# Substitutions in a minibinder against a Paenisporosarcina Hsp90 ATPase activator homologue

The target is the Activator of Hsp90 ATPase homologue 1/2-like C-terminal domain-containing protein from an unclassified Paenisporosarcina.

Target sequence: MSNQTFVYTTYIRTNPERLWQALTNSEDTERYFFGSKLQSSWKLGEYVSFFRAEKLDVTGELVEVIPYEKLSYTWSAPENPTLRNEPSVVTFSLKEMDDTVKLTLIHSNLAVSDIVDSSDTFLGANNGWPAIMSNLKSYLETGETLKAIQA

Starting binder sequence: QEKTYTLAELIKLLEEKFKNFPKKLKESLIEYLKKKFGGNEEKEMSVEDAEKDPDSIIAIFLRILFKLIQ

A model of the two together, with the target as the first chain:
Amino acid sequence: MSNQTFVYTTYIRTNPERLWQALTNSEDTERYFFGSKLQSSWKLGEYVSFFRAEKLDVTGELVEVIPYEKLSYTWSAPENPTLRNEPSVVTFSLKEMDDTVKLTLIHSNLAVSDIVDSSDTFLGANNGWPAIMSNLKSYLETGETLKAIQA
Amino acid sequence: QEKTYTLAELIKLLEEKFKNFPKKLKESLIEYLKKKFGGNEEKEMSVEDAEKDPDSIIAIFLRILFKLIQ
């Protein structure tokens, strides 16, 4: 039964255009997102795919694309595609606040198994997203990711 | 023993195994399969045939599909 939601909010010293690029540009995601490369046209209704170490990690359908404001897509694991009846959904919301952008990540329609109750892993939405988002913040503010956060 | 599949069998398996995948991705996979079969409903494909395909997102998904149905 899919009914869990994970929410992560952070504030990043950047502008909405740069943050949007970091969320959609494969060269940026490769730096902060566990080495993930992206492939997408970024057009509503098209798909996005995430590759890590030449393996397809995630694929999703773009369900909302409002440049510099909101990005939403479904989230399916190709290696375990029958685990769920419905895909989960990832939504990024960007709100400009002077020299800072408030970034809110909502990963909805998660199953209980998508939440991993362990302090020693990056597995699960609740462990992976905070690591990725912390790397993103460091990357955008300093040009460097956090050495302790590696997959 | 490596098993082979017709176009109709592959489309059915794709819809079953990839039900949660993006609609446009599934449509692209189906269109690609139709081209590989060239309208020959009796033609069959094996995992070995899929592995020969070059590095494309479509080929990656086909390899995943064959892994899941074996």

All structures and effects described here are computed predictions, not measurements.

## 1. E16->K, N20->L, F61->H

Binder E16 has no stable target contact. Loop residue N20 hydrogen-bonds to target S76 and R84 and touches E86 and P87, while F61, in binder helix 4, meets target L56, T59 and P78. The mutant ranks far higher and becomes the working design.

K16 remains unengaged, L20 trades the bond to target R84 for contact with T82, and H61 hydrogen-bonds to target S49 amid Y47, F51 and L56. This polar anchor may help, but no single substitution can be credited.

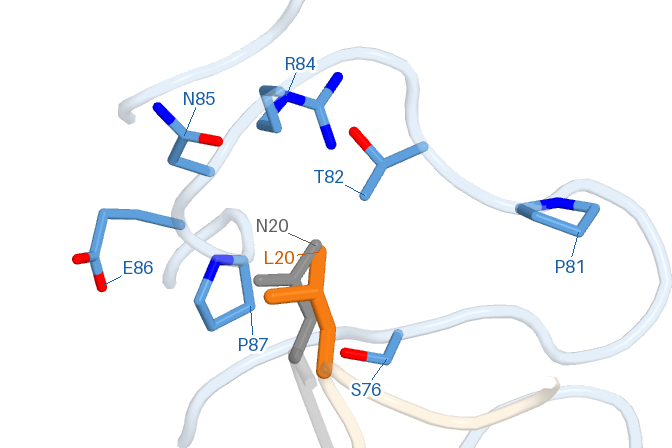
N20->L, with the old side chain gray, the new one orange, and target residues including S76, E86 and P87 blue. Each close-up shows one of several predicted models, with close polar atoms joined by dashes; the text counts only contacts that most of the models share.

## 2. I64->S

In binder helix 4, I64 lies against target F51, E54, K55 and L56. Predicted affinity rises, and the substitution is kept. Serine hydrogen-bonds to the target L56 backbone, suggesting that this strand offers a polar partner that isoleucine cannot satisfy.

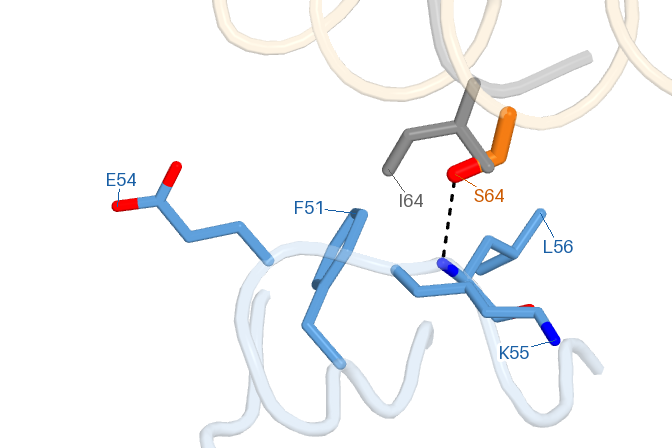
I64->S beside target F51, E54, K55 and L56.

## 3. F21->T, I60->F, H61->V

Binder loop residue F21 touches target L56, T59, S76 and P78. In helix 4, I60 and H61 both meet target F51, and H61 bonds to target S49. The mutant ranks far lower and cannot be placed reliably. Valine cannot supply the histidine's hydrogen bond, though any of the three changes could be responsible.

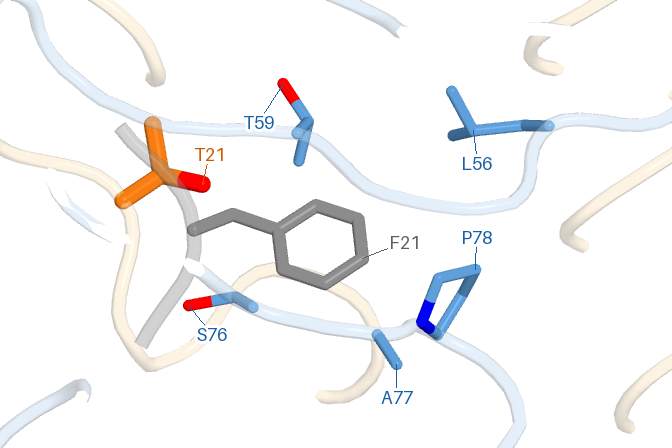
F21->T overlaid on the working design's pose, near target L56, T59 and P78.

## 4. F18->Y, K24->E, S28->P

Binder F18 grazes target P78 from the loop. In helix 2, K24 forms a salt bridge with target E46, and S28 has no lasting contact. The predicted effect is strongly negative, and no dependable binding mode emerges. Repulsion from E46 and helix disruption by proline are plausible causes, but neither is isolated.

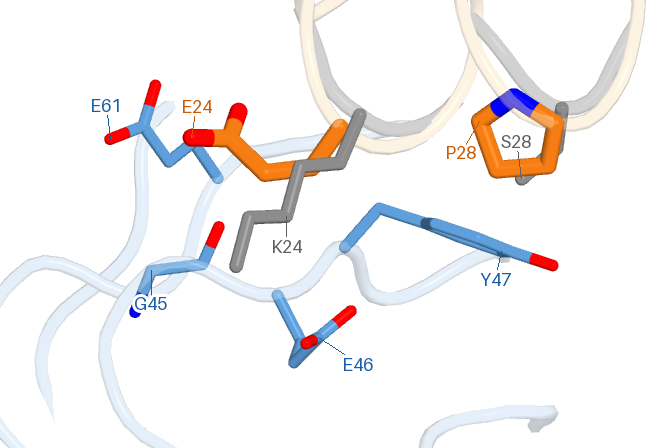
K24->E and S28->P overlaid on the working design's pose, near target E46, Y47 and E61.

## 5. F21->Y

The ring of binder F21 sits among target L56, T59, S76 and P78. Tyrosine underperforms in silico. It retains all these contacts except S76, so the added hydroxyl may be hard to accommodate.

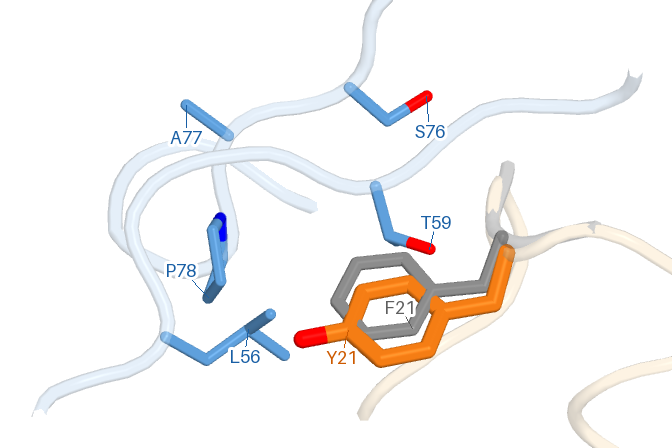
F21->Y among target L56, T59, S76 and P78.

## 6. S64->N

Binder S64 touches target L56 and bonds to its backbone. Predicted affinity is essentially unchanged, so serine stays. Asparagine preserves that bond, adds another to the target E54 backbone and touches K55. One backbone hydrogen bond appears sufficient.

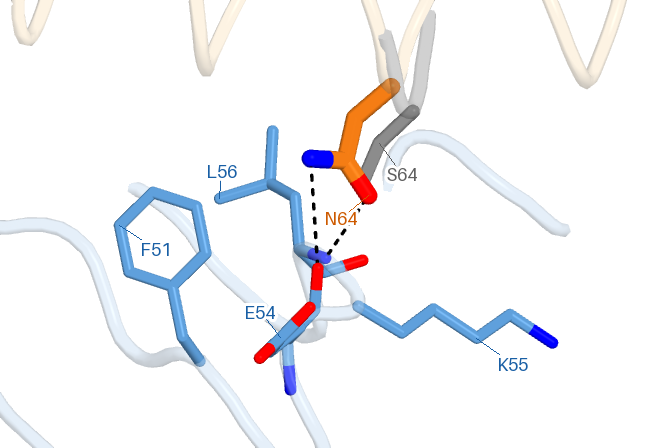
S64->N alongside target E54, K55 and L56.

## 7. I57->T

I57, in binder helix 4, contacts target Q39 and F51. The mutant ranks about level with the working design and is not adopted. Threonine touches target Y47 instead, suggesting some freedom in how a compact, branched residue sits here.

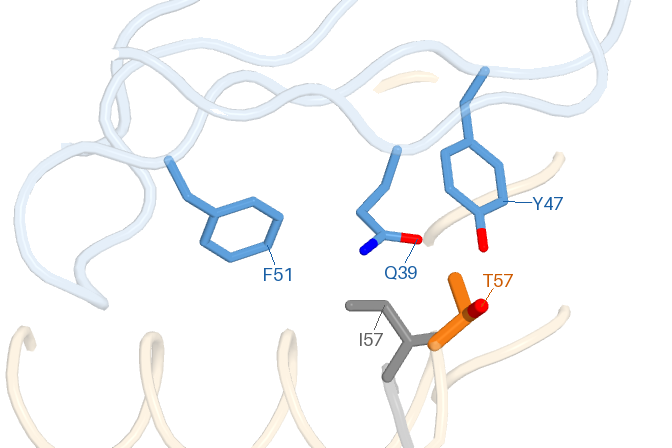
I57->T near target Q39, Y47 and F51.

## 8. L25->T

From binder helix 2, L25 rests on target strand residues Y47 and T59. Predicted affinity falls sharply. The resulting complex is too uncertain to interpret, but the shorter, more polar threonine probably removes important hydrophobic packing.

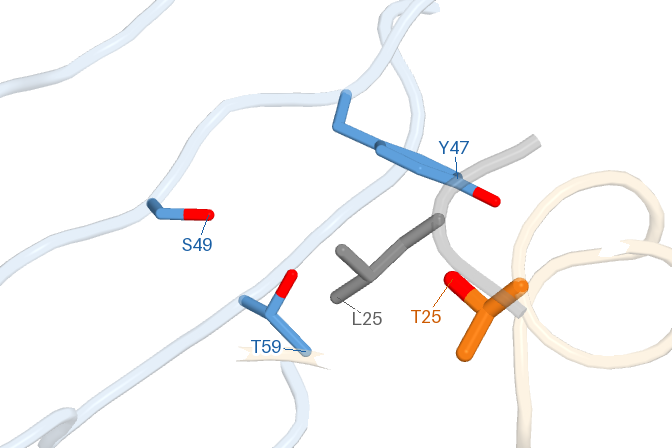
L25->T with target Y47, S49 and T59.

## 9. I57->R

Binder I57 lies against target Q39 and F51. Arginine is predicted to weaken binding. Only the Q39 contact survives. Unlike threonine, the long, charged side chain finds no aromatic partner, which may explain the difference.

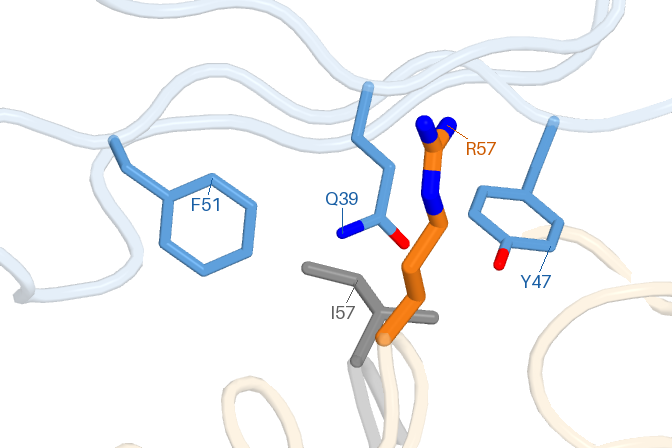
I57->R near target Q39, Y47 and F51.

## 10. F21->L

Binder F21 spans target L56, T59, S76 and P78. The leucine mutant outperforms the working design in silico and replaces it.

L21 only brushes target T59. Binder L20 also loses its backbone bond to target S76, and binder K24 its salt bridge to target E46. These contacts do not explain the gain, though a smaller residue may let the loop settle more easily.

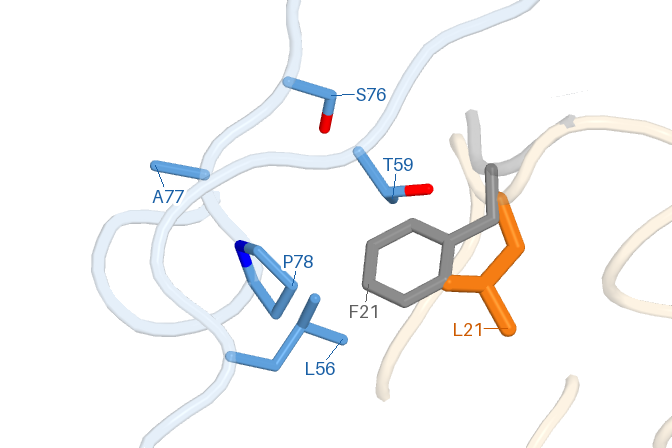
F21->L with target L56, T59, S76 and P78.

## 11. F18->L

Binder loop residue F18 leans on target P78. The mutant ranks lower. L18 makes no persistent contact, and although binder K17 gains a bond to the P78 backbone, binder L20 leaves target E86 and P87 and binder L65 leaves target L56. Packing of the aromatic ring against proline may therefore help position the wider interface.

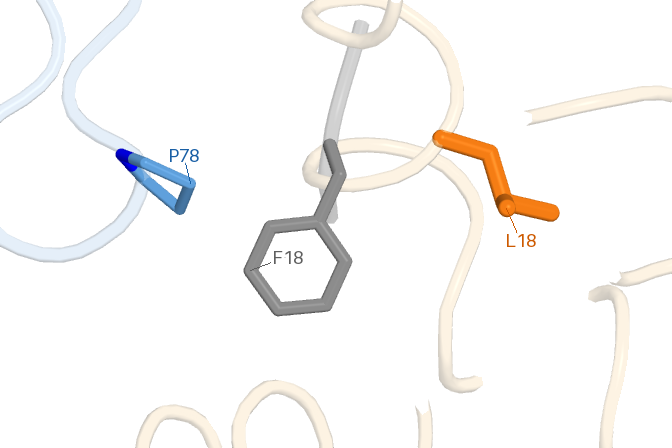
F18->L next to target P78.

## 12. K67->E

K67, in binder helix 4, has no regular target partner. The predicted effect is neutral, and lysine stays. Glutamate only skims target K55, probably too peripherally for the opposite charges to matter.

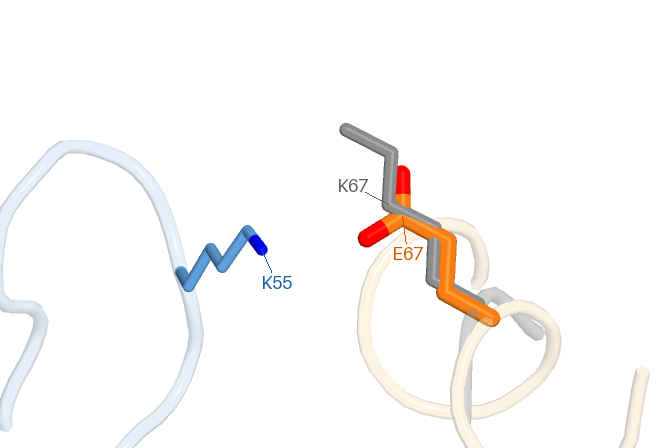
K67->E near target K55.

## 13. I60->K

Binder I60 rests against target F51. The ranking hardly moves, and isoleucine is retained. Lysine keeps the F51 contact and adds a salt bridge to target E54, whose benefit may be offset by the cost of desolvating the charges.

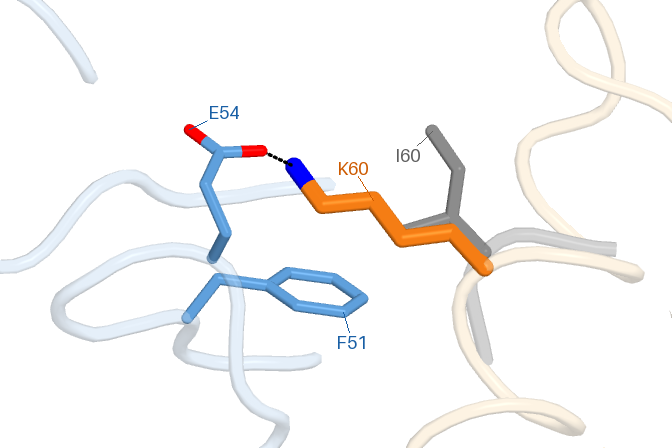
I60->K beside target F51 and E54.

## 14. K24->R

Binder K24 now touches target E46 without a salt bridge. Predicted affinity holds steady, and the substitution is not carried forward. Arginine restores the bridge, suggesting that this charge pair adds little.

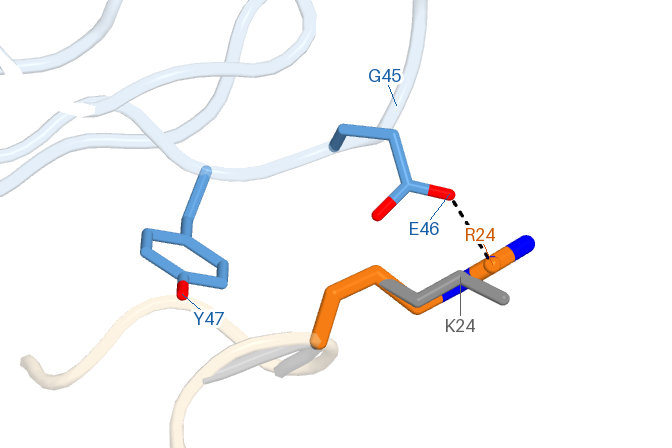
K24->R by target G45, E46 and Y47.

## 15. L21->Y, A50->I, I60->K

In the binder, L21 lightly contacts target T59, A50 in helix 3 has no stable target contact, and I60 meets target F51. The mutant underperforms badly in silico and has no reliable placement. Because I60->K alone is neutral, suspicion falls on tyrosine, already disfavored at position 21, or on added bulk at position 50.

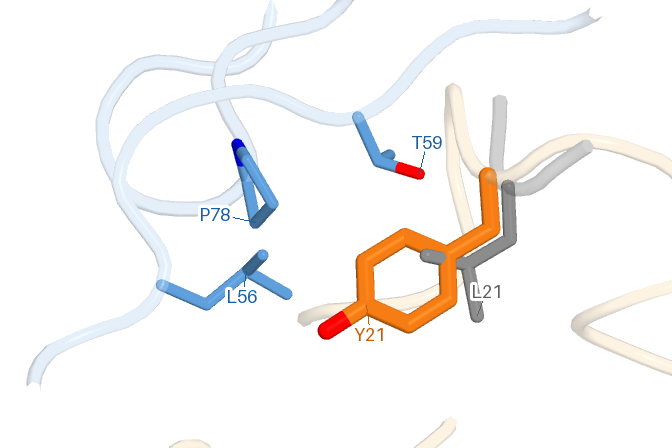
L21->Y with target L56, T59 and P78.

## 16. S64->I

Binder S64 contacts target K55 and L56 and hydrogen-bonds to the L56 backbone. Reverting it is predicted to weaken binding greatly. Isoleucine cannot make that bond and lies against target L56, P78 and E79. The binder loop gains some contacts, but F18 loses target P78, and binder H61 loses target Y47 and its bond to S49. Serine thus seems to keep helix 4 aligned.

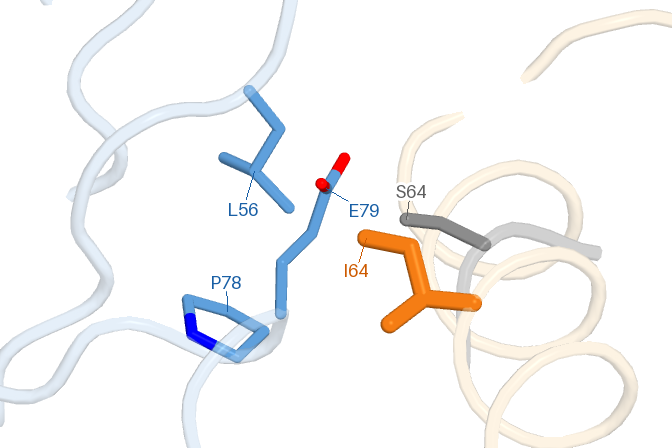
S64->I near target L56, P78 and E79, with the earlier binder overlaid on the mutant's pose.

## 17. L68->R

Near the end of binder helix 4, L68 covers target P78 and E79. Predicted affinity falls steeply. Arginine keeps both contacts and adds a salt bridge to target E79 and a bond to the L56 backbone, while binder H61 loses target Y47. The contacts do not readily explain so large a drop, although partly burying a charge may be costly.

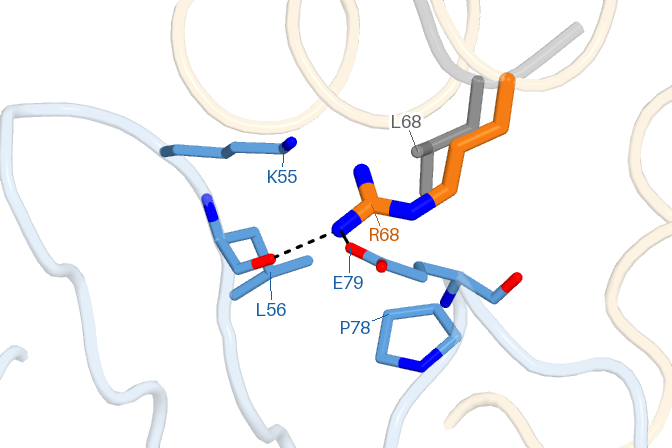
L68->R among target K55, L56, P78 and E79.

## 18. L20->R

Binder L20 sits against target loop residues E86 and P87. The predicted effect is negative. Arginine exchanges this packing for hydrogen bonds to target T82 and the backbones of R84 and E86, suggesting that nonpolar contact is worth more here.

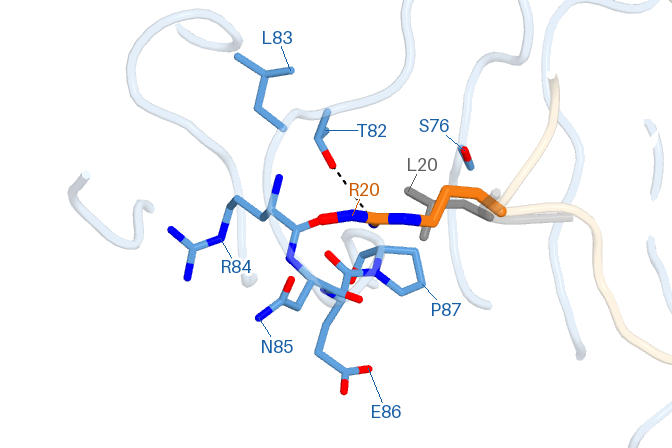
L20->R along target T82, R84, E86 and P87.

## Final design and target preferences

The best design is mutant 10, which carries E16->K, N20->L, F21->L, F61->H and I64->S. It ranks far higher than the start, and its interface is predicted with confidence.

Final sequence: QEKTYTLAELIKLLEKKFKLLPKKLKESLIEYLKKKFGGNEEKEMSVEDAEKDPDSIIAIHLRSLFKLIQ

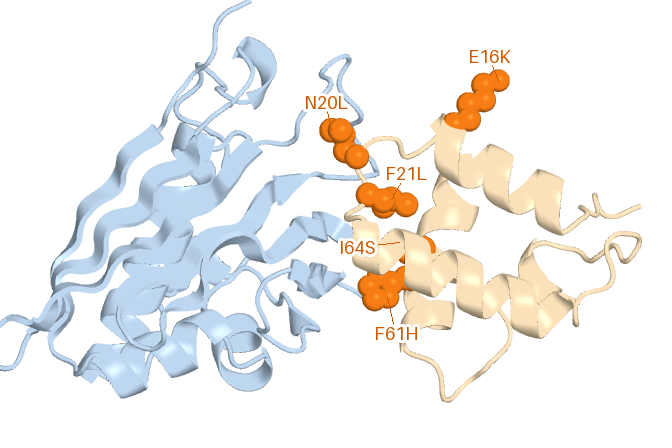
The final complex, with the target pale blue, the binder pale orange and side chains that differ from the start as orange spheres.

The predictions favor hydrophobic packing around two polar anchors. Binder position 64 does best with a small polar residue, serine or asparagine, bonded to the target L56 backbone. Binder H61 supplies the other anchor at target S49, although its contribution is never tested alone.

Around these, the favored binder residues are L25 on target Y47 and T59, aromatic F18 and aliphatic L68 on target P78, and L20 on target E86 and P87. Binder P22 and L65 also line the interface but are untested. At binder position 21, leucine is preferred to either phenylalanine or tyrosine. Position 57 tolerates threonine, 60 lysine, 24 arginine and 67 glutamate.

The predictions disfavor isoleucine at binder position 64, threonine at 25, leucine at 18, tyrosine at 21, and arginine at 20, 57 or 68. Extra salt bridges or hydrogen bonds do not by themselves ensure higher predicted affinity.